User: The target is a Rap1a immunity protein domain-containing protein from Mesorhizobium: MKMLTTWTAAAVLLACSAQADEPPKPDFGRDCGNYYRQGLDADVSPNKADAYCSCLAGEFARAGLGEDALAFFGRTYSEDLTTFIHEYPKGDAWMEQSFKAEPICKAEIGAAK
The starting nanobody, numbered sequentially, is: EVQLVESGGGLVQAGGSLRLSCAASGFTVSSYDLTWYRQAPGKEREWVAAISSGGSTNYADSVKGRFTISRDNSKNTVYLQMNSLKPEDTAVYYCNVIIQISRISFIMYWGQGTQVTVSS

Computed backbone of the complex, before any changes:
């Protein structure tokens, strides 16, 4: 059957086998937005998913986190942390920043109503 | 009240073996992801091995084939069996538990560390 490392025909790079241009690699805004638009968190209504994800990215930037941290967090929306944490030596420090950012951003989207 | 206590470190000759233990209290080890890290003097802390709540294991390339992480739920303890030790394995080894607060938020608790010294 399959061992689809291709993850996709397009192979990993190509998970978007049906897409014309596209990056198959993690994208924080996309993965974050897709997760919260499904209504999977009681505090983030689907219509505020994009505002919430922009707030998180802004808090991470204020904390000095770069693109590697954003890739790390994007993967947490779809992968088990223990399968990939070893690829990110600073992941433990970054996890502390999401713990700080989420309450701030949940309050921000509540105030925006 | 989450606590992790490492033990089993010591001085060992290259090629030897040690088994580290991480005794946990305040939570059940089978319900969370537990990880071993190590830090040598003057270096950044390095991820070594992890065991997920579901029992899946992963290892850093530098230790694959030599180290094995396991757990004993009846003793609420996680182990790191270290075989074929090399001088570059010399470090303080830390046990860590990851507690998930939300999809992307996690809290890590750390033990005090146990020293492993591998002499040639």
């Amino acid at each position: 059957m399959k061992m689809l490392t291709t993850w996709t025909a397009a192979a990993v790079l190509l998970a978007c086998s049906a897409q014309a241009d596209e990056p198959p690699k993690p994208d924080f805004g996309r993965d974050c937005g897709n997760y919260y638009r499904q209504g999977l968190d009681a505090d983030v209504s689907p219509n505020k998913a994009d505002a919430y994800c922009s707030c998180l990215a802004g808090e991470f930037a204020r904390a000095g986190l770069g693109e590697d941290a954003l890739a790390f967090f994007g993967r947490t929306y779809s992968e088990d942390l223990t399968t990939f944490i070893h690829e990110y030596p600073k992941g433990d420090a970054w996890m502390e920043q999401s713990f700080k950012a989420e309450p701030i951003c949940k309050a921000e989207i509540g105030a925006a109503k | 009240e989450v606590q992790l206590v490492e033990s089993g470190g010591g001085l060992v000759q290259a090629g030897g073996s040690l088994r580290l233990s991480c005794a946990a209290s305040g939570f059940t080890v089978s319900s969370y992801d537990l990880t071993w890290y190590r830090q040598a003097p003057g270096k950044e802390r390095e991820w070594v091995a992890a065991i997920s709540s579901g029992g899946s294991t992963n290892y850093a390339d530098s230790v694959k084939g030599r180290f094995t992480i396991s757990r004993d739920n009846s003793k609420n303890t996680v182990y790191l069996q270290m075989n074929s030790l090399k001088p570059e394995d010399t470090a303080v080894y830390y046990c860590n538990v990851i507690i998930q607060i939300s999809r992307i938020s996690f809290i890590m608790y750390w033990g005090q560390g146990t020293q492993v010294t591998v002499s040639s």

Expert: All structures and binding outcomes here are computed predictions, not measurements.

User: In the binder's CDR3, Ser102 and Ser105 hydrogen-bond to target Glu102, and Ile104 contacts target Tyr77, Ser98 and Glu102. Should S102N, I104P and S105K together be considered a gain-of-binding variant?

Expert: No, it is predicted to lose binding. Lys105 forms a salt bridge with target Glu102, but Asn102 makes no lasting contact, and proline cannot donate a backbone hydrogen bond. The lost bonds may outweigh the bridge.

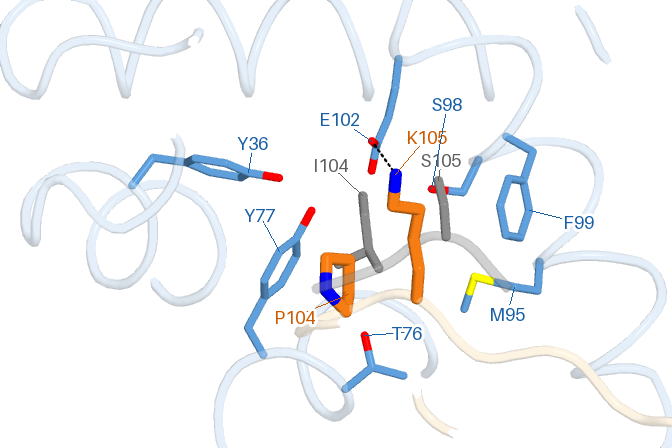
I104P and S105K near target Tyr77, Ser98 and Glu102, with old side chains gray, new ones orange and target residues blue. The close-ups each come from a single predicted structure, whose polar contacts are dashed; a bond that most other predictions lack is treated as absent in the text.

User: Ser52 in CDR2 touches target Thr82, Arg103 lies against target Tyr35 and Tyr77, and Ile107 against target Phe99. Is binding worse or better with S52T, R103P and I107V?

Expert: Neither; predicted binding is about unchanged, so the incumbent stays. Thr52 and Val107 only graze the target. Pro103 still contacts both tyrosines, suggesting that charge there is dispensable.

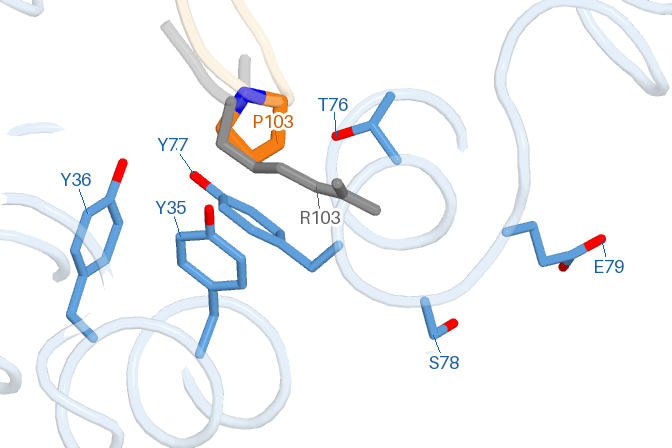
R103P beside target Tyr35, Thr76 and Tyr77.

User: Ile104 and Ser105 both hydrogen-bond to target Ser98. Verdict on I104R with S105R?

Expert: Strongly detrimental in the prediction, with no reliable placement on the target. Two long, charged side chains may crowd this partly aromatic patch.

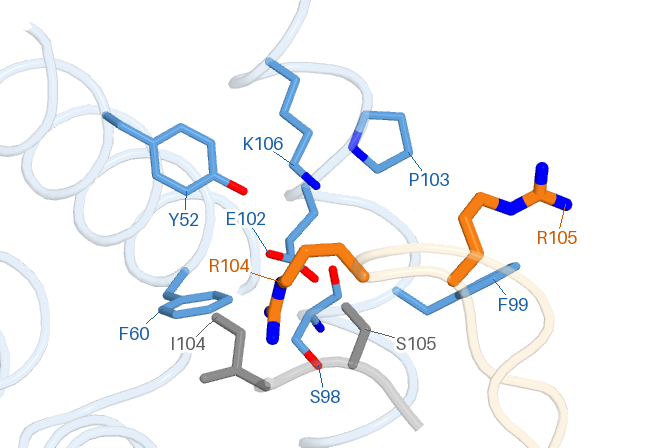
I104R and S105R overlaid on the incumbent's pose, near target Ser98, Phe99 and Glu102.

User: Gln100 has no stable contact, Ser102 bonds to target Glu102, and Met108 touches target Asp92 and Met95. After Q100R, S102T and M108F, does the binder bind more or less avidly?

Expert: More avidly, the prediction suggests, making this the incumbent. Phe108 additionally reaches target Ile85 and Gly91, Thr102 keeps the bond and adds packing, and Arg100 stays unengaged. Fuller packing probably helps, though no mutation is isolated.

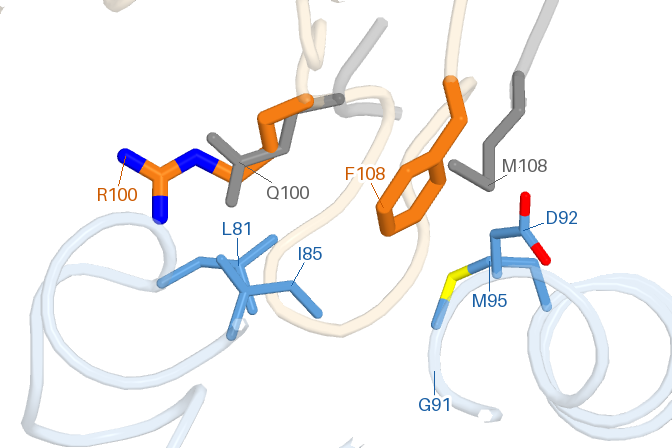
M108F and Q100R, with target Ile85, Gly91, Asp92 and Met95.

User: Arg103 also bonds to the target backbone at Thr76 and Tyr77, while Ser105 and Ile107 touch target Phe99. What happens to affinity with R103L, S105H and I107V?

Expert: Predicted affinity falls sharply, and the complex becomes uncertain. Val107 appeared in a neutral design, so suspicion falls more on Leu103 or the bulky His105.

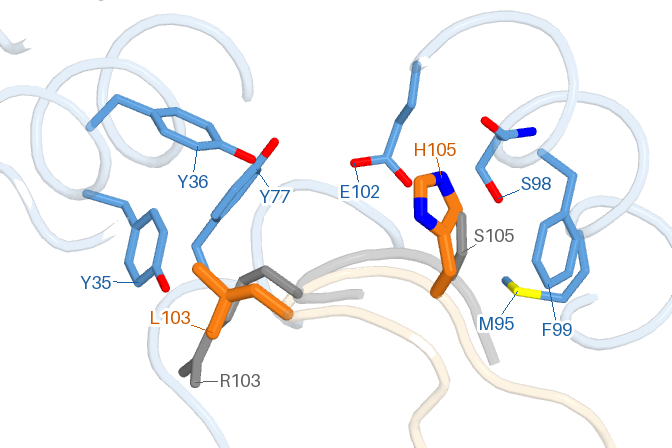
R103L and S105H overlaid on the incumbent's pose, near target Tyr35, Tyr77 and Phe99.

User: Phe106 rests on target Thr76, Leu81 and Met95, and Arg103 on the two tyrosines. Is the R103G, F106Y variant a poorer binder than the incumbent?

Expert: Yes, it is predicted to be much poorer. Gly103 merely brushes target Tyr35, and Tyr106 loses target Thr76. Glycine probably gives up packing and loosens the loop.

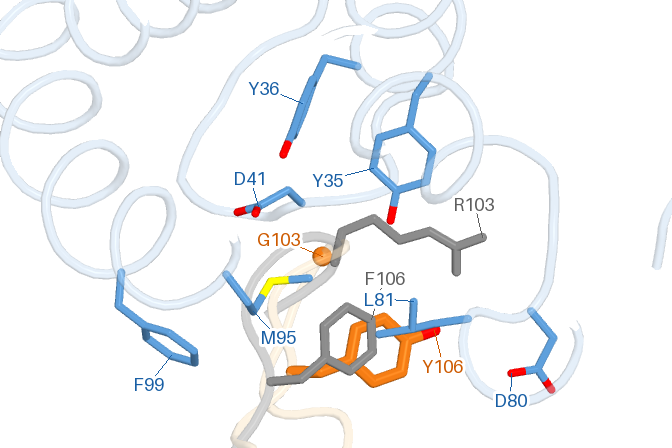
F106Y and R103G near target Tyr35, Leu81 and Met95.

User: Thr102 and Ile104 touch target Glu102, with Arg103 on the tyrosines. Does T102A, R103E, I104V count as a gain-of-binding variant?

Expert: No, a heavy loss is predicted, with no dependable pose. Losing the hydroxyl and bringing an acid to an acidic surface could both contribute.

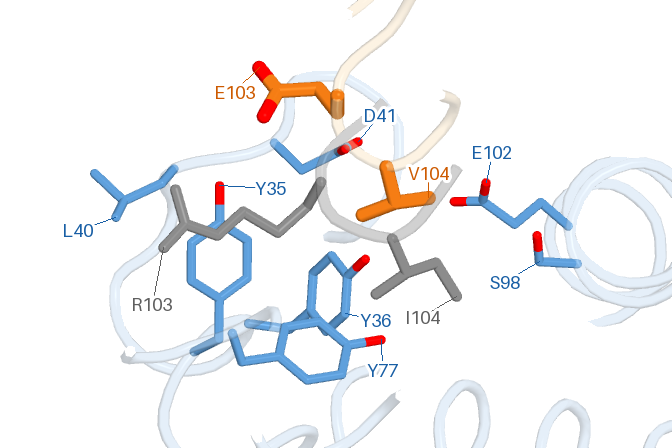
I104V and R103E overlaid on the incumbent's pose, near target Tyr35, Asp41 and Tyr77.

User: Ile101 contacts target Phe99, and Phe106 target Leu81 and Met95. Is binding worse or better with I101T and F106E?

Expert: Far worse, as modelled, and the binder finds no convincing position. Burying a charge against leucine and methionine is the likelier problem.

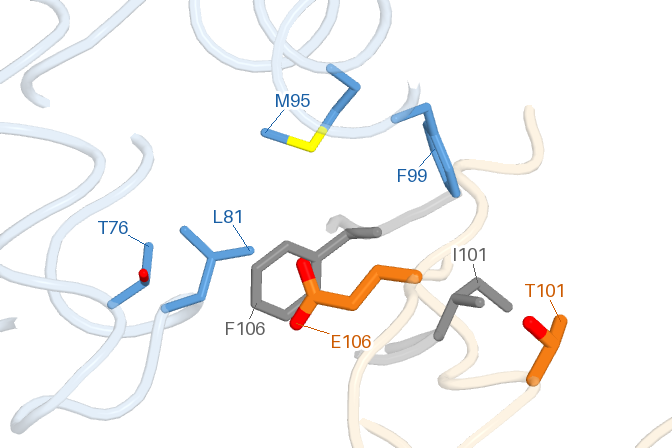
F106E and I101T overlaid on the incumbent's pose, near target Leu81, Met95 and Phe99.

User: Arg103 meets target Tyr35 and Tyr77, and Ile107 covers target Phe99. Verdict on R103K with I107D?

Expert: Predicted to be very detrimental. Lys103 retains both tyrosines, but Asp107 and Ile101 both lose target Phe99. Aspartate probably suits that ring poorly.

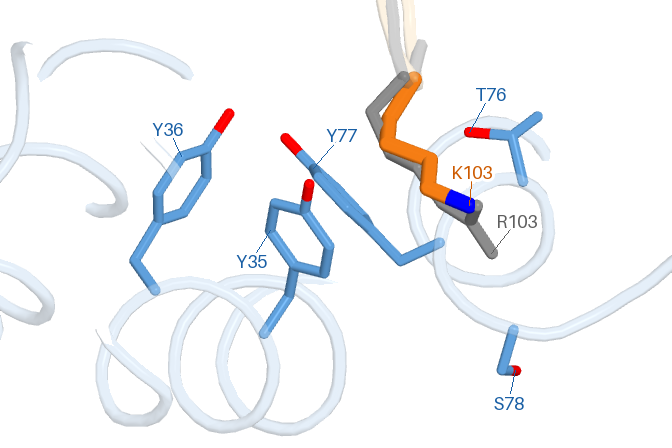
R103K beside target Tyr35, Thr76 and Tyr77.

User: Arg103 and Ile104 share target Tyr77. After R103V and I104L, is binding more or less avid?

Expert: Less avid, in the model. Val103 keeps both tyrosines, and Leu104 adds target Leu56 and Phe73, yet binder Trp110 loses its bond to target Asp92. The contacts don't clearly explain the drop.

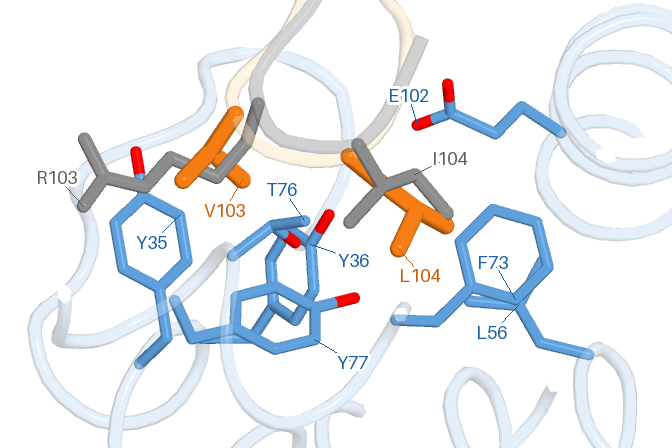
I104L and R103V near target Tyr35, Leu56, Phe73 and Tyr77.

User: Asp33 in CDR1 bonds to target Thr82, close to target Asp80. Arg103 meets the tyrosines, and Phe108 spans target Ile85 to Met95. What happens to affinity with D33R, R103F and F108L?

Expert: Computed affinity falls steeply, with no trustworthy pose. Any relief of charge repulsion may be outweighed by disturbing three contact sites.

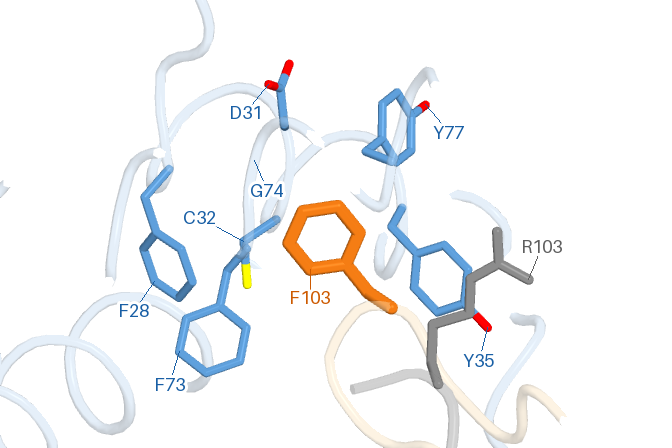
R103F near target Phe28, Tyr35 and Tyr77.

User: Asp33 touches target Thr82, while Thr102 and Ile104 touch target Glu102. Is D33E, T102S, I104F a poorer binder than the incumbent?

Expert: Yes, far poorer in the prediction, and its placement is doubtful. Ser102 was tolerated originally, so the longer acid or the large ring seems more suspect.

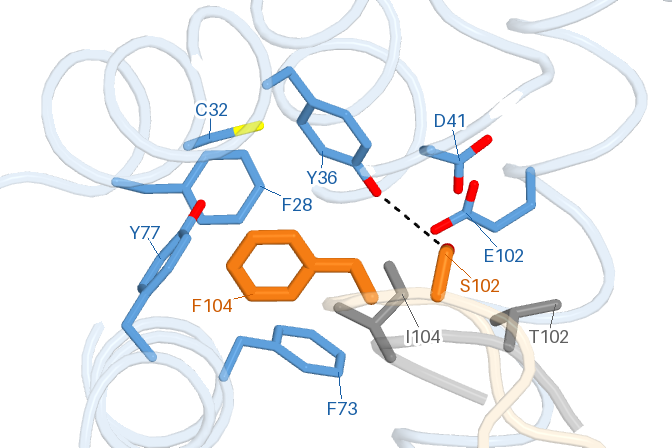
I104F and T102S near target Phe73, Tyr77 and Glu102.

User: Asp33 bonds to target Thr82, Thr102 to target Glu102, and Phe108 lies on target Met95. Is D33Y, T102L, F108Y a gain-of-binding variant?

Expert: No, it is predicted to lose much binding, and no clear pose emerges. Leu102 cannot supply the side-chain hydrogen bond, though either tyrosine could also be responsible.

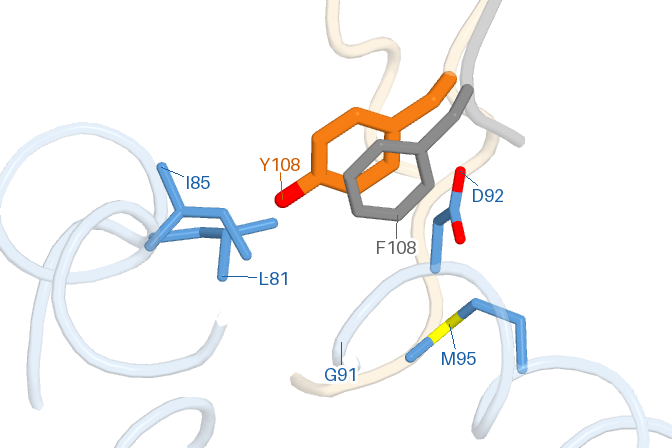
F108Y overlaid on the incumbent's pose, near target Ile85, Asp92 and Met95.

User: Ile104 touches target Tyr77, Ser105 bonds to target Ser98 and Glu102, and Phe108 contacts target Ile85 and Met95. Worse or better with I104M, S105H and F108N?

Expert: Much worse, by prediction, with the pose unresolved. Asn108 presumably sacrifices hydrophobic packing, and His105 may again be too large.

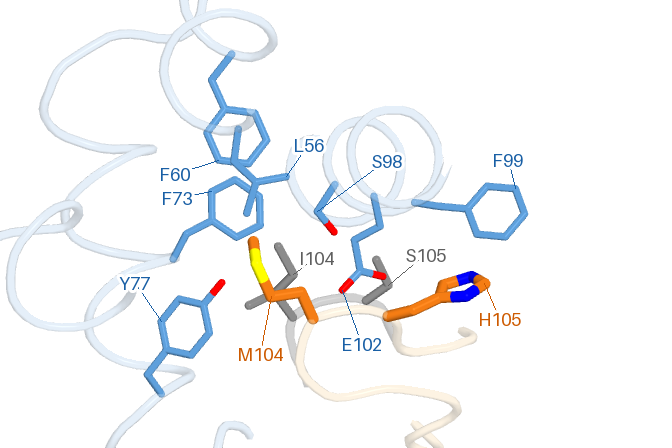
I104M and S105H near target Tyr77, Ser98 and Phe99.

User: Asn58 in CDR2 has no lasting contact, and Ile101 touches target Phe99. Verdict on N58T with I101V?

Expert: Predicted to be beneficial, so this becomes the incumbent. Thr58 stays unengaged and Val101 keeps target Phe99, so their contacts leave the gain unexplained.

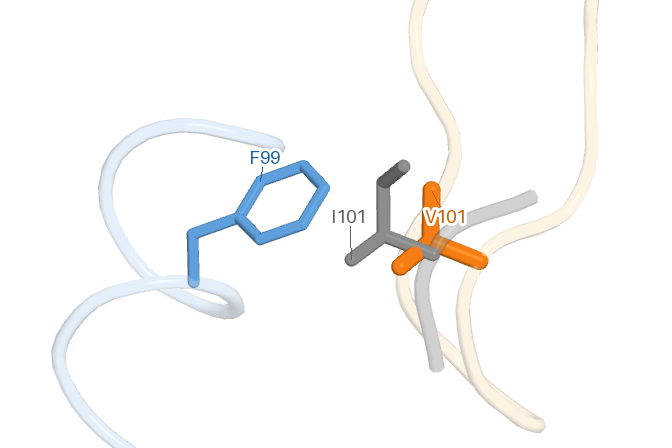
I101V beside target Phe99.

User: Ile104 now touches target Phe73, Tyr77, Ser98 and Glu102, and Phe108 target Ile85, Gly91, Asp92 and Met95. After I104V and F108L, is binding more or less avid?

Expert: Less avid, the model suggests. Val104 loses target Phe73 and Ser98, and Leu108 loses target Ile85 and Gly91. Despite a new salt bridge from binder Arg45 to target Glu96, the smaller side chains seem to underfill their sites.

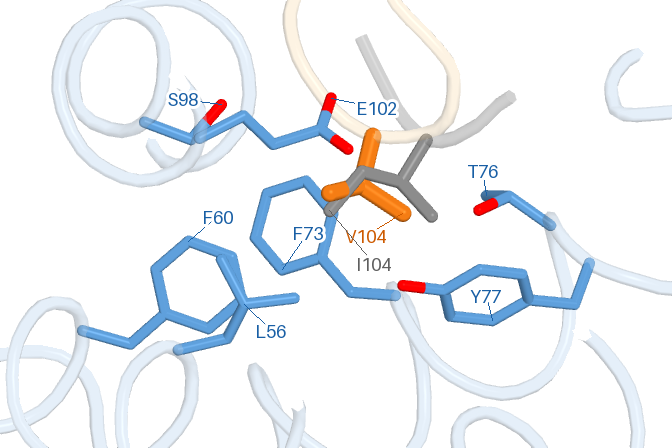
I104V near target Phe73, Tyr77 and Ser98.

User: Which design is best overall, and what does this target want?

Expert: The best carries N58T, Q100R, I101V, S102T and M108F: EVQLVESGGGLVQAGGSLRLSCAASGFTVSSYDLTWYRQAPGKEREWVAAISSGGSTTYADSVKGRFTISRDNSKNTVYLQMNSLKPEDTAVYYCNVIIRVTRISFIFYWGQGTQVTVSS

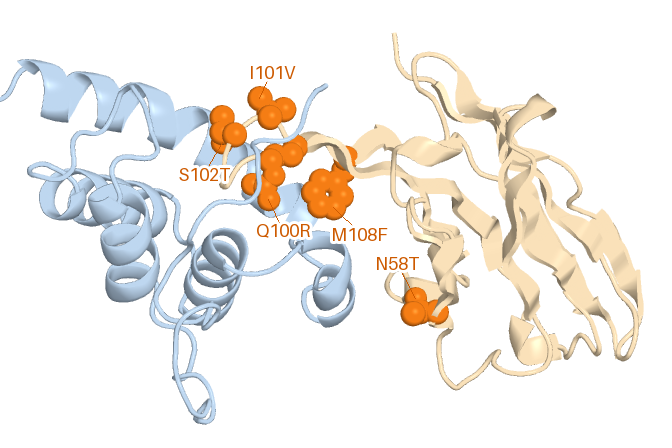
The whole final complex, with the target pale blue, the binder pale orange and changed side chains as orange spheres.

It is predicted to bind far better than the start, with moderate confidence in the interface. Mutations came in groups, so individual preferences remain inferences.

The predictions favor a largely hydrophobic CDR3 against the target's helices: Val101 and Ile107 on target Phe99, Ile104 on target Phe73 and Tyr77, Phe106 on target Leu81 and Met95, and Phe108 on target Ile85 and Met95. Small hydroxyl side chains at binder positions 102 and 105 suit target Glu102. Position 103 should cover target Tyr35 and Tyr77, with arginine or perhaps proline. Outside CDR3, Asp33 bonds to target Thr82, and framework Arg45 and Trp110 hold target Asp92.

The predictions argue against acids at binder positions 106 and 107, bulk at 105, and replacing Ile104, since every design that did so fared worse.